The target is a helix-turn-helix transcriptional regulator from Bacillaceae.

Target sequence: MKHIGEKIKDLRLKHGMTLKELGDAIEFNYSNLSKIERGHRKPAIEFLQRLAHYFKVEMSYFFNGQKYLQDEENIEEYQLIDLIEEMKRKNISYEELLEMIRKLDDMKNQVE

Starting binder, an 88-residue minibinder: MSLLLRLREFKDWLEWFYELLEKEPTLENLSDVIEIAEDTVPDEEFVKNMKEFVKDATAENLMEYMEELFKEFEKKYEKFKKEVEAAQ

Co-folded model of the target and the binder:
């Protein structure tokens, strides 16, 4: 299983970029970027968001190692990835989502 | 990774090292120089020898070590550049 730093490195190399070129592009320190790719520093969520924006990828690229959206054949997996991104855009936590699901289930059962 | 991308990576690292030598020569930065070299310079034995060379650097002799280290990596870069150009 690739760690998140290896996924970042793979994405950078696919775009033909050096570490310094990427660091300059996202305004991030060269040495710290190297440490993140090598697994010696954990990337902040804000850093990953800047990478996702720059490379035009979803945040899910970094967390589950799934294929880029264009090759997706598993619609359920794609729907889950899309849900995670929607939660982020609306500032919905995991706990809040579970509560919303519970409330929906309660609503469905009230017709009984 | 292409040879041209490897050459650009080595050049970028070398330029970054030069900036540190000029502006912020510290033992911590020397350690970072070596750590990134291990992933950047396409000669593991050479990097191992350079790491051994600087293992005893102290704050008092740091500049002499960093200047000599830079010269050795600069020579290595020029040799690698010629090899890449010959392969094109």
């Amino acid at each position: 299983m690739k760690h998140i730093g290896e996924k970042i490195k793979d994405l950078r190399l696919k775009h033909g970029m050096t570490l310094k070129e990427l660091g300059d592009a996202i305004e991030f320190n060269y040495s710290n970027l190297s440490k993140i790719e090598r697994g010696h520093r954990k990337p902040a969520i804000e850093f990953l968001q800047r990478l996702a924006h720059y490379f035009k990828v979803e945040m899910s690229y970094f967390f589950n190692g799934q294929k880029y959206l264009q090759d997706e054949e598993n619609i359920e997996e794609y729907q889950l990835i899309d849900l995670i991104e929607e939660m982020k855009r609306k500032n919905i936590s995991y706990e809040e989502l579970l509560e919303m699901i519970r409330k929906l289930d309660d609503m469905k059962n009230q017709v009984e | 990774m292409s040879l041209l991308l490897r050459l650009r990576e080595f050049k970028d690292w070398l330029e970054w090292f030069y900036e540190l030598l000029e502006k912020e020569p510290t033992l911590e930065n020397l350690s970072d120089v070596i750590e990134i070299a291990e992933d950047t310079v396409p000669d593991e034995e050479f990097v191992k020898n350079m790491k051994e060379f600087v293992k005893d650097a102290t704050a008092e002799n740091l500049m002499e070590y960093m200047e000599e280290l830079f010269k050795e990596f600069e020579k290595k870069y020029e040799k690698f550049k010629k090899e890449v150009e010959a392969a094109q």

Every structure here is computed, and every outcome comes from comparing predicted interfaces rather than from measurement.

## Mutant 1: E9→I

The first edit to the parent, our best design so far, is E9→I in helix 1. E9 forms a salt bridge with target R12, packs against target T18 and hydrogen-bonds to the backbone of target L19.

Here is the call: predicted binding is down. I9 keeps only the T18 contact, while binder R8 and I36 lose their packing on target T18 and S31, respectively. Isoleucine seemingly offers too little in exchange for the polar bonds.

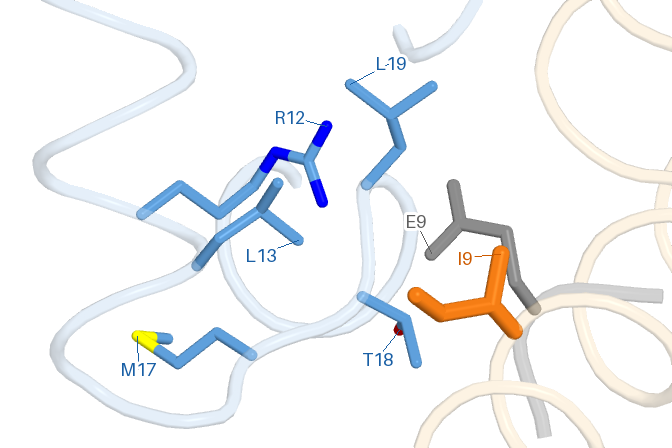
E9→I beside target R12, T18 and L19, with the old side chain gray, the new one orange and target residues blue. These views use one predicted model apiece and draw its polar contacts as dashes; the description keeps to bonds found in a majority of the models.

## Mutant 2: E9→R, D12→E, D32→S

E9→R reverses the charge facing target R12. D12→E lengthens a helix 1 residue that hydrogen-bonds to target T18 and rests against K20. D32→S, in helix 2, replaces the partner of target S31 and K35.

Relative to the parent, modelled binding deteriorates sharply, and no reliable pose emerges. Arginine facing arginine is a plausible culprit, but the three edits can't be separated.

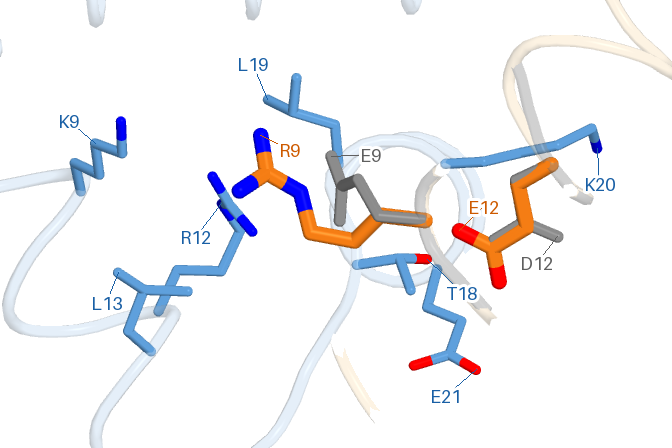
E9→R and D12→E laid onto the parent's pose, near target R12, T18 and K20.

## Mutant 3: D12→S

D12→S now comes alone. Besides its contacts with target T18 and K20, D12 sits close to the like charge of target E21.

This variant is predicted to bind worse. S12 touches only K20, and binder R8 stops packing on T18. Serine removes the charge conflict, but perhaps that gain is outweighed by the disturbance around T18.

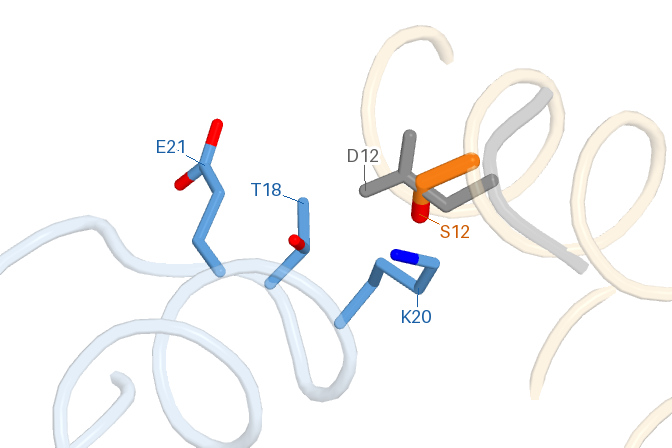
D12→S with target T18, K20 and E21.

## Mutant 4: E9→L

E9→L puts a leucine in place of the glutamate that links to target R12, T18 and L19.

The computed guess is that binding stays about the same. L9 packs against target L13 and T18. Binder D12 gains a hydrogen bond to the target's K20 backbone and escapes E21, and binder E28 pairs with target K35, though binder I36 loses target S31. These gains may repay the lost bonds, which isoleucine, with no reach to L13, fails to do. The parent keeps E9.

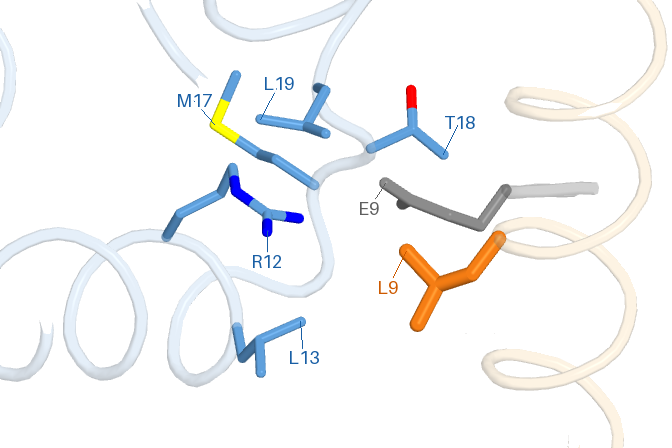
E9→L among target R12, L13, T18 and L19.

## Mutant 5: D39→W

D39→W puts a large aromatic ring in helix 2, where the aspartate forms a salt bridge with target K9.

The forecast is no real change from the parent, which stays. W39 gives up K9 and lies against target R38. Tryptophan often packs well on arginine, so one contact may simply substitute for the other.

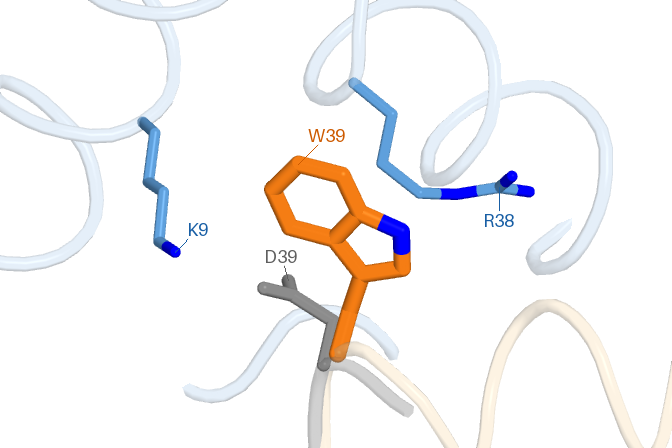
D39→W with target K9 and R38.

## Mutant 6: L5→S, E9→V, E35→H

L5→S shrinks a helix 1 residue resting on target G16, E9→V replaces the partner of target R12, and E35→H replaces the helix 2 partner of target R38.

The call this time: predicted binding is far down. The binder can't be placed with confidence. Giving up two acids and a hydrophobic contact together is probably too much, though each edit's share is unknown.

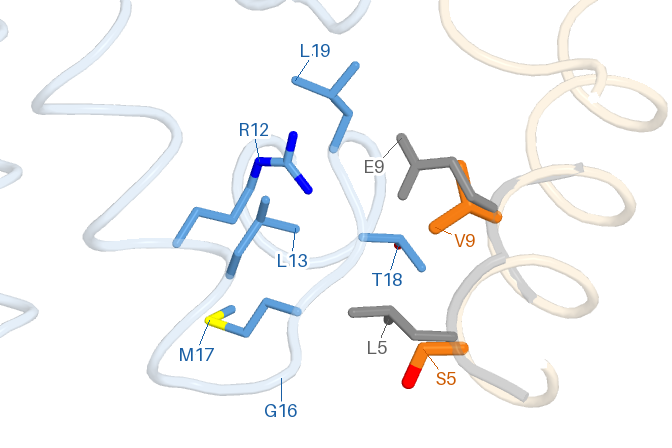
E9→V and L5→S laid onto the parent's pose, near target R12, G16 and T18.

## Mutant 7: D39→P

D39→P is another replacement for the aspartate paired with target K9.

Compared with the parent, computed binding deteriorates. P39 only grazes target R38. Binder E35 gains contacts with target R38 and H40, but binder L5 comes away from target G16. Since tryptophan is tolerated, the lost salt bridge is unlikely to be the whole story. Proline supplies little packing and may distort helix 2.

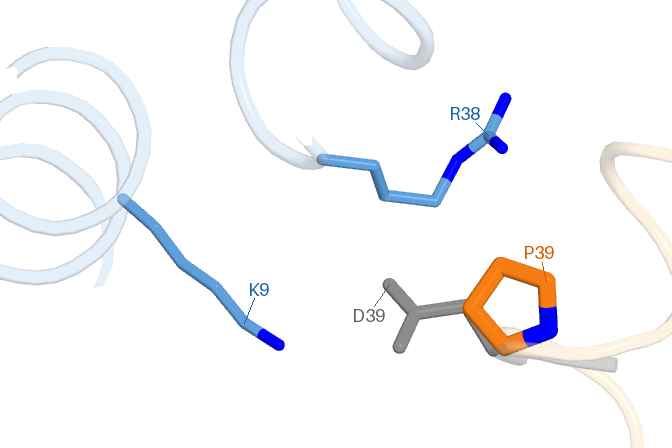
D39→P with target K9 and R38.

## Mutant 8: L5→M, W13→F, F17→I

L5→M, W13→F and F17→I all fall in helix 1. L5 rests on target G16, W13 just brushes target Y30, and F17 has no consistent contact with the target.

This variant is expected to bind better, and it becomes the parent with all three edits. M5 packs against target L13, M17 and T18, while F13 and I17 remain as peripheral as their predecessors. Binder W16 and D32 gain packing on target S31, and binder E19 forms a salt bridge with target K20.

Methionine's long, flexible side chain looks well suited to this largely nonpolar patch. Still, the other two edits could help by adjusting how the helices sit, so none gets sole credit.

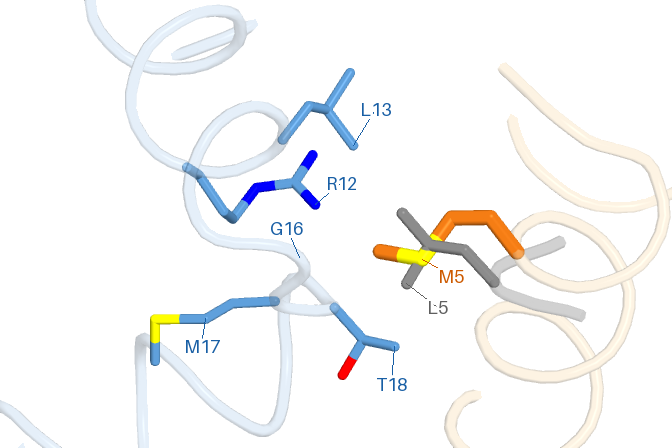
L5→M with target L13, G16, M17 and T18.

## Mutant 9: E9→I, E19→R, D39→A

E9→I removes the acid facing target R12, E19→R reverses the charge facing target K20, and D39→A trims a residue that now rests on target R38.

The model's guess is that the trio weakens binding greatly, and it finds no dependable pose. E9→I is already unfavorable alone in the earlier parent, and a positive charge beside K20 may compound the damage.

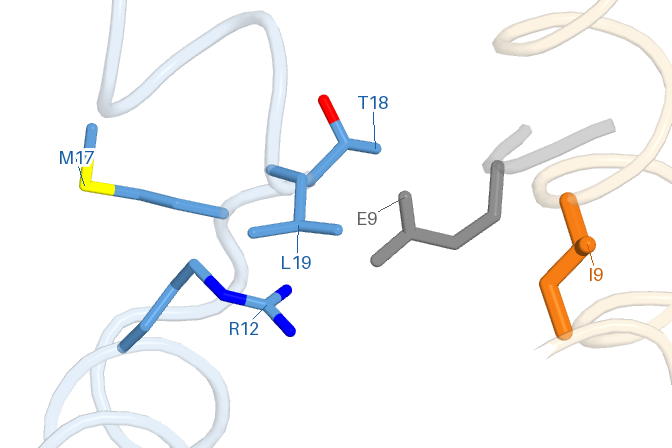
E9→I laid onto the parent's pose, near target R12, T18 and L19.

## Mutant 10: M1→T, D12→E, E28→K

M1→T shortens the binder's first residue, a loop position touching target L13. D12→E extends the acid beside target T18, K20 and E21. E28→K flips a helix 2 charge at the fringe of target K35.

The prediction is a steep regression from the parent, with no trustworthy pose. E12 could be repelled by E21, and K28 by K35, but neither is tested alone.

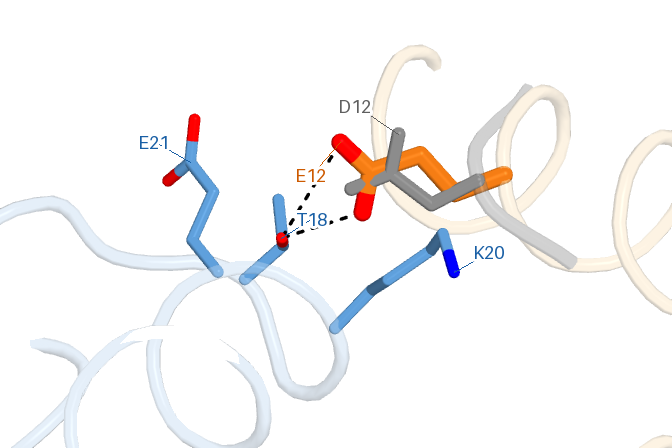
D12→E near target T18, K20 and E21.

## Mutant 11: R8→N

R8→N changes a helix 1 arginine with three jobs: a hydrogen bond to the backbone of target G16, packing on T18 and a salt bridge with E21.

Here the call is that modelled binding drops steeply. N8 hardly reaches T18, and binder M5 loses target L13. Asparagine is polar, but likely too short to span these partners, and it has no charge to offer E21.

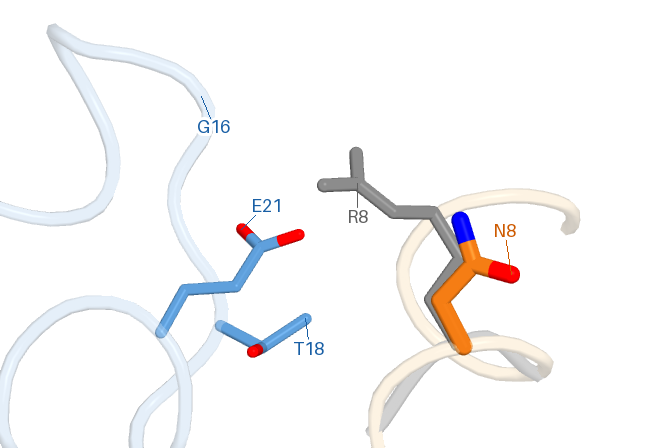
R8→N with target G16, T18 and E21.

## Mutant 12: F13→R, W16→K, I36→L

F13→R changes a residue at the edge of target Y30. W16→K replaces the helix 1 ring lying on target K20, Y30 and S31. I36→L reshapes the helix 2 side chain against target Y30, S31 and S34.

Against the parent, predicted binding deteriorates severely, and the pose is uncertain. Trading two aromatics for positive charges near K20 and Y30 plausibly dismantles this patch. The milder I36→L can't be judged separately.

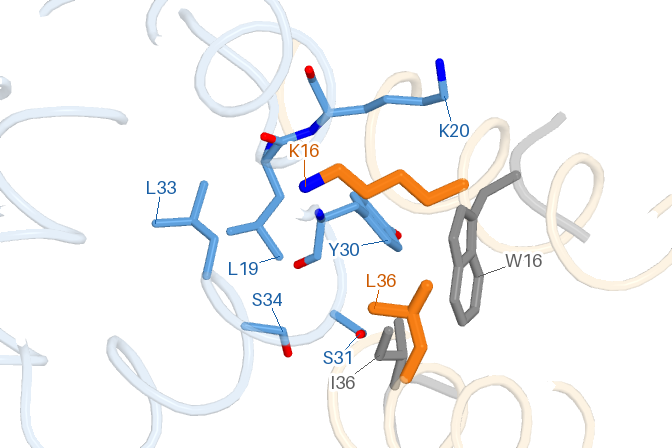
I36→L and W16→K laid onto the parent's pose, near target K20, Y30, S31 and S34.

## Mutant 13: R8→Y, E9→D, D12→E

R8→Y, E9→D and D12→E alter three helix 1 residues that all touch target T18. R8 also pairs with target E21, and E9 with target R12.

This variant is computed to bind far worse, with no convincing placement. Losing R8 could be enough to explain it, and although the other two edits preserve charge, they change how far that charge reaches.

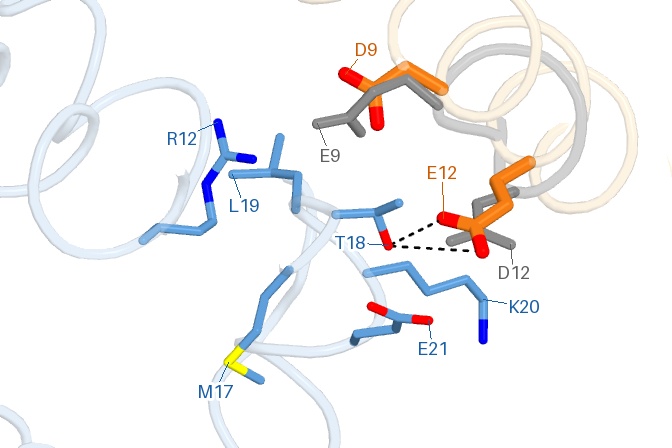
D12→E and E9→D near target R12, T18, K20 and E21.

## Mutant 14: D12→G

D12→G removes the side chain altogether, along with its hydrogen bond to target T18, its packing on T18 and K20, and its charge near E21.

The computed guess is that this strengthens binding, and the mutant becomes the parent. G12 only skims target K20 and Y30. Relief from E21 may help, but serine also drops the charge and fares worse, albeit in the earlier parent. Perhaps having no side chain lets the helix settle more comfortably; the contacts alone don't explain it.

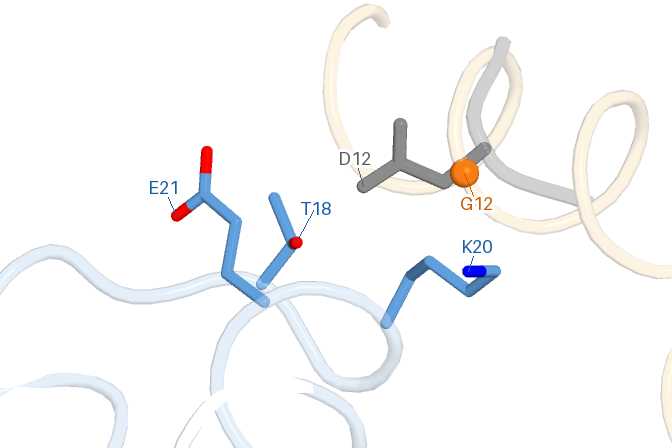
D12→G with target T18, K20 and E21.

## Mutant 15: R8→I

R8→I puts a branched hydrophobic residue in place of the arginine that ties together target G16, T18 and E21.

The forecast is a large regression from the parent. I8 still packs on T18 but makes neither the backbone hydrogen bond nor the salt bridge. Together with the asparagine result, this suggests that the position needs arginine's long reach and charged tip.

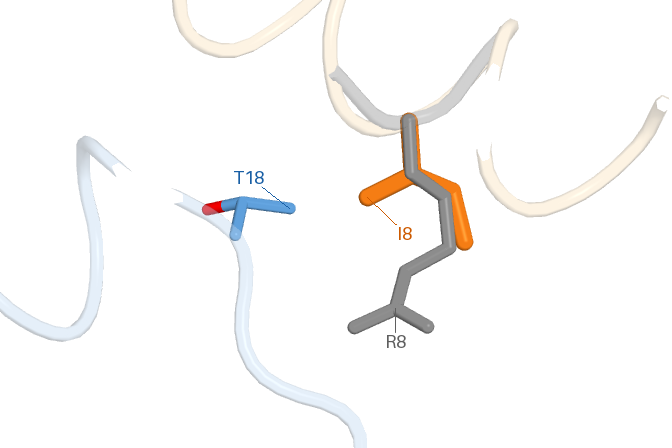
R8→I beside target T18, with the parent laid onto the new pose.

## Mutant 16: E15→D

E15→D shortens a helix 1 acid that has only a glancing contact with target K20.

The call: predicted binding is essentially flat, so E15 stays. D15 is just as marginal a neighbor of K20, which probably explains why its length matters so little.

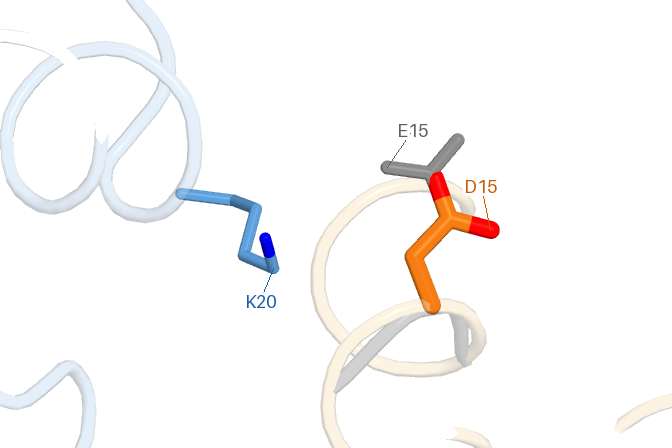
E15→D with target K20.

## What this target wants

The best design is mutant 14, which carries L5→M, D12→G, W13→F and F17→I. Its interface is confidently modelled, and it is predicted to bind far better than the starting design.

Final sequence: MSLLMRLREFKGFLEWIYELLEKEPTLENLSDVIEIAEDTVPDEEFVKNMKEFVKDATAENLMEYMEELFKEFEKKYEKFKKEVEAAQ

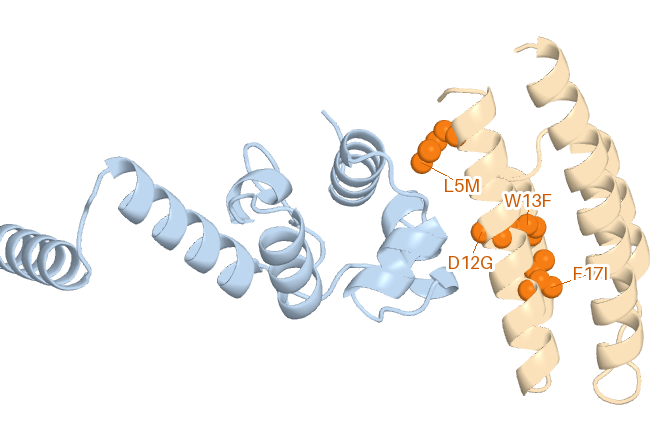
The final complex, with the target pale blue, the binder pale orange and side chains that differ from the start as orange spheres.

Above all, the predictions favor arginine at binder position 8, bridging the target's G16 backbone, T18 and E21. Next door, glutamate at 9 suits target R12 and the L19 backbone, though leucine can stand in. At 12, glycine is the most favorable residue tried.

The favored design also covers two patches with hydrophobic side chains: binder M1 and M5 around target L13, and binder W16 and I36 around target Y30 and S31. Binder acids E19, D32 and E35 meet target K20, K35 and R38, respectively. Support for these positions comes from modelled contacts and combined edits, so their individual worth is less certain. There is more freedom at 15, which accepts either acid, and at 39, which accepts tryptophan.

The predictions argue against replacing R8, and against isoleucine at 9, serine at 12 and proline at 39. More tentatively, they discourage placing positive charges opposite the target's lysines and arginines or stripping out several contacts at once.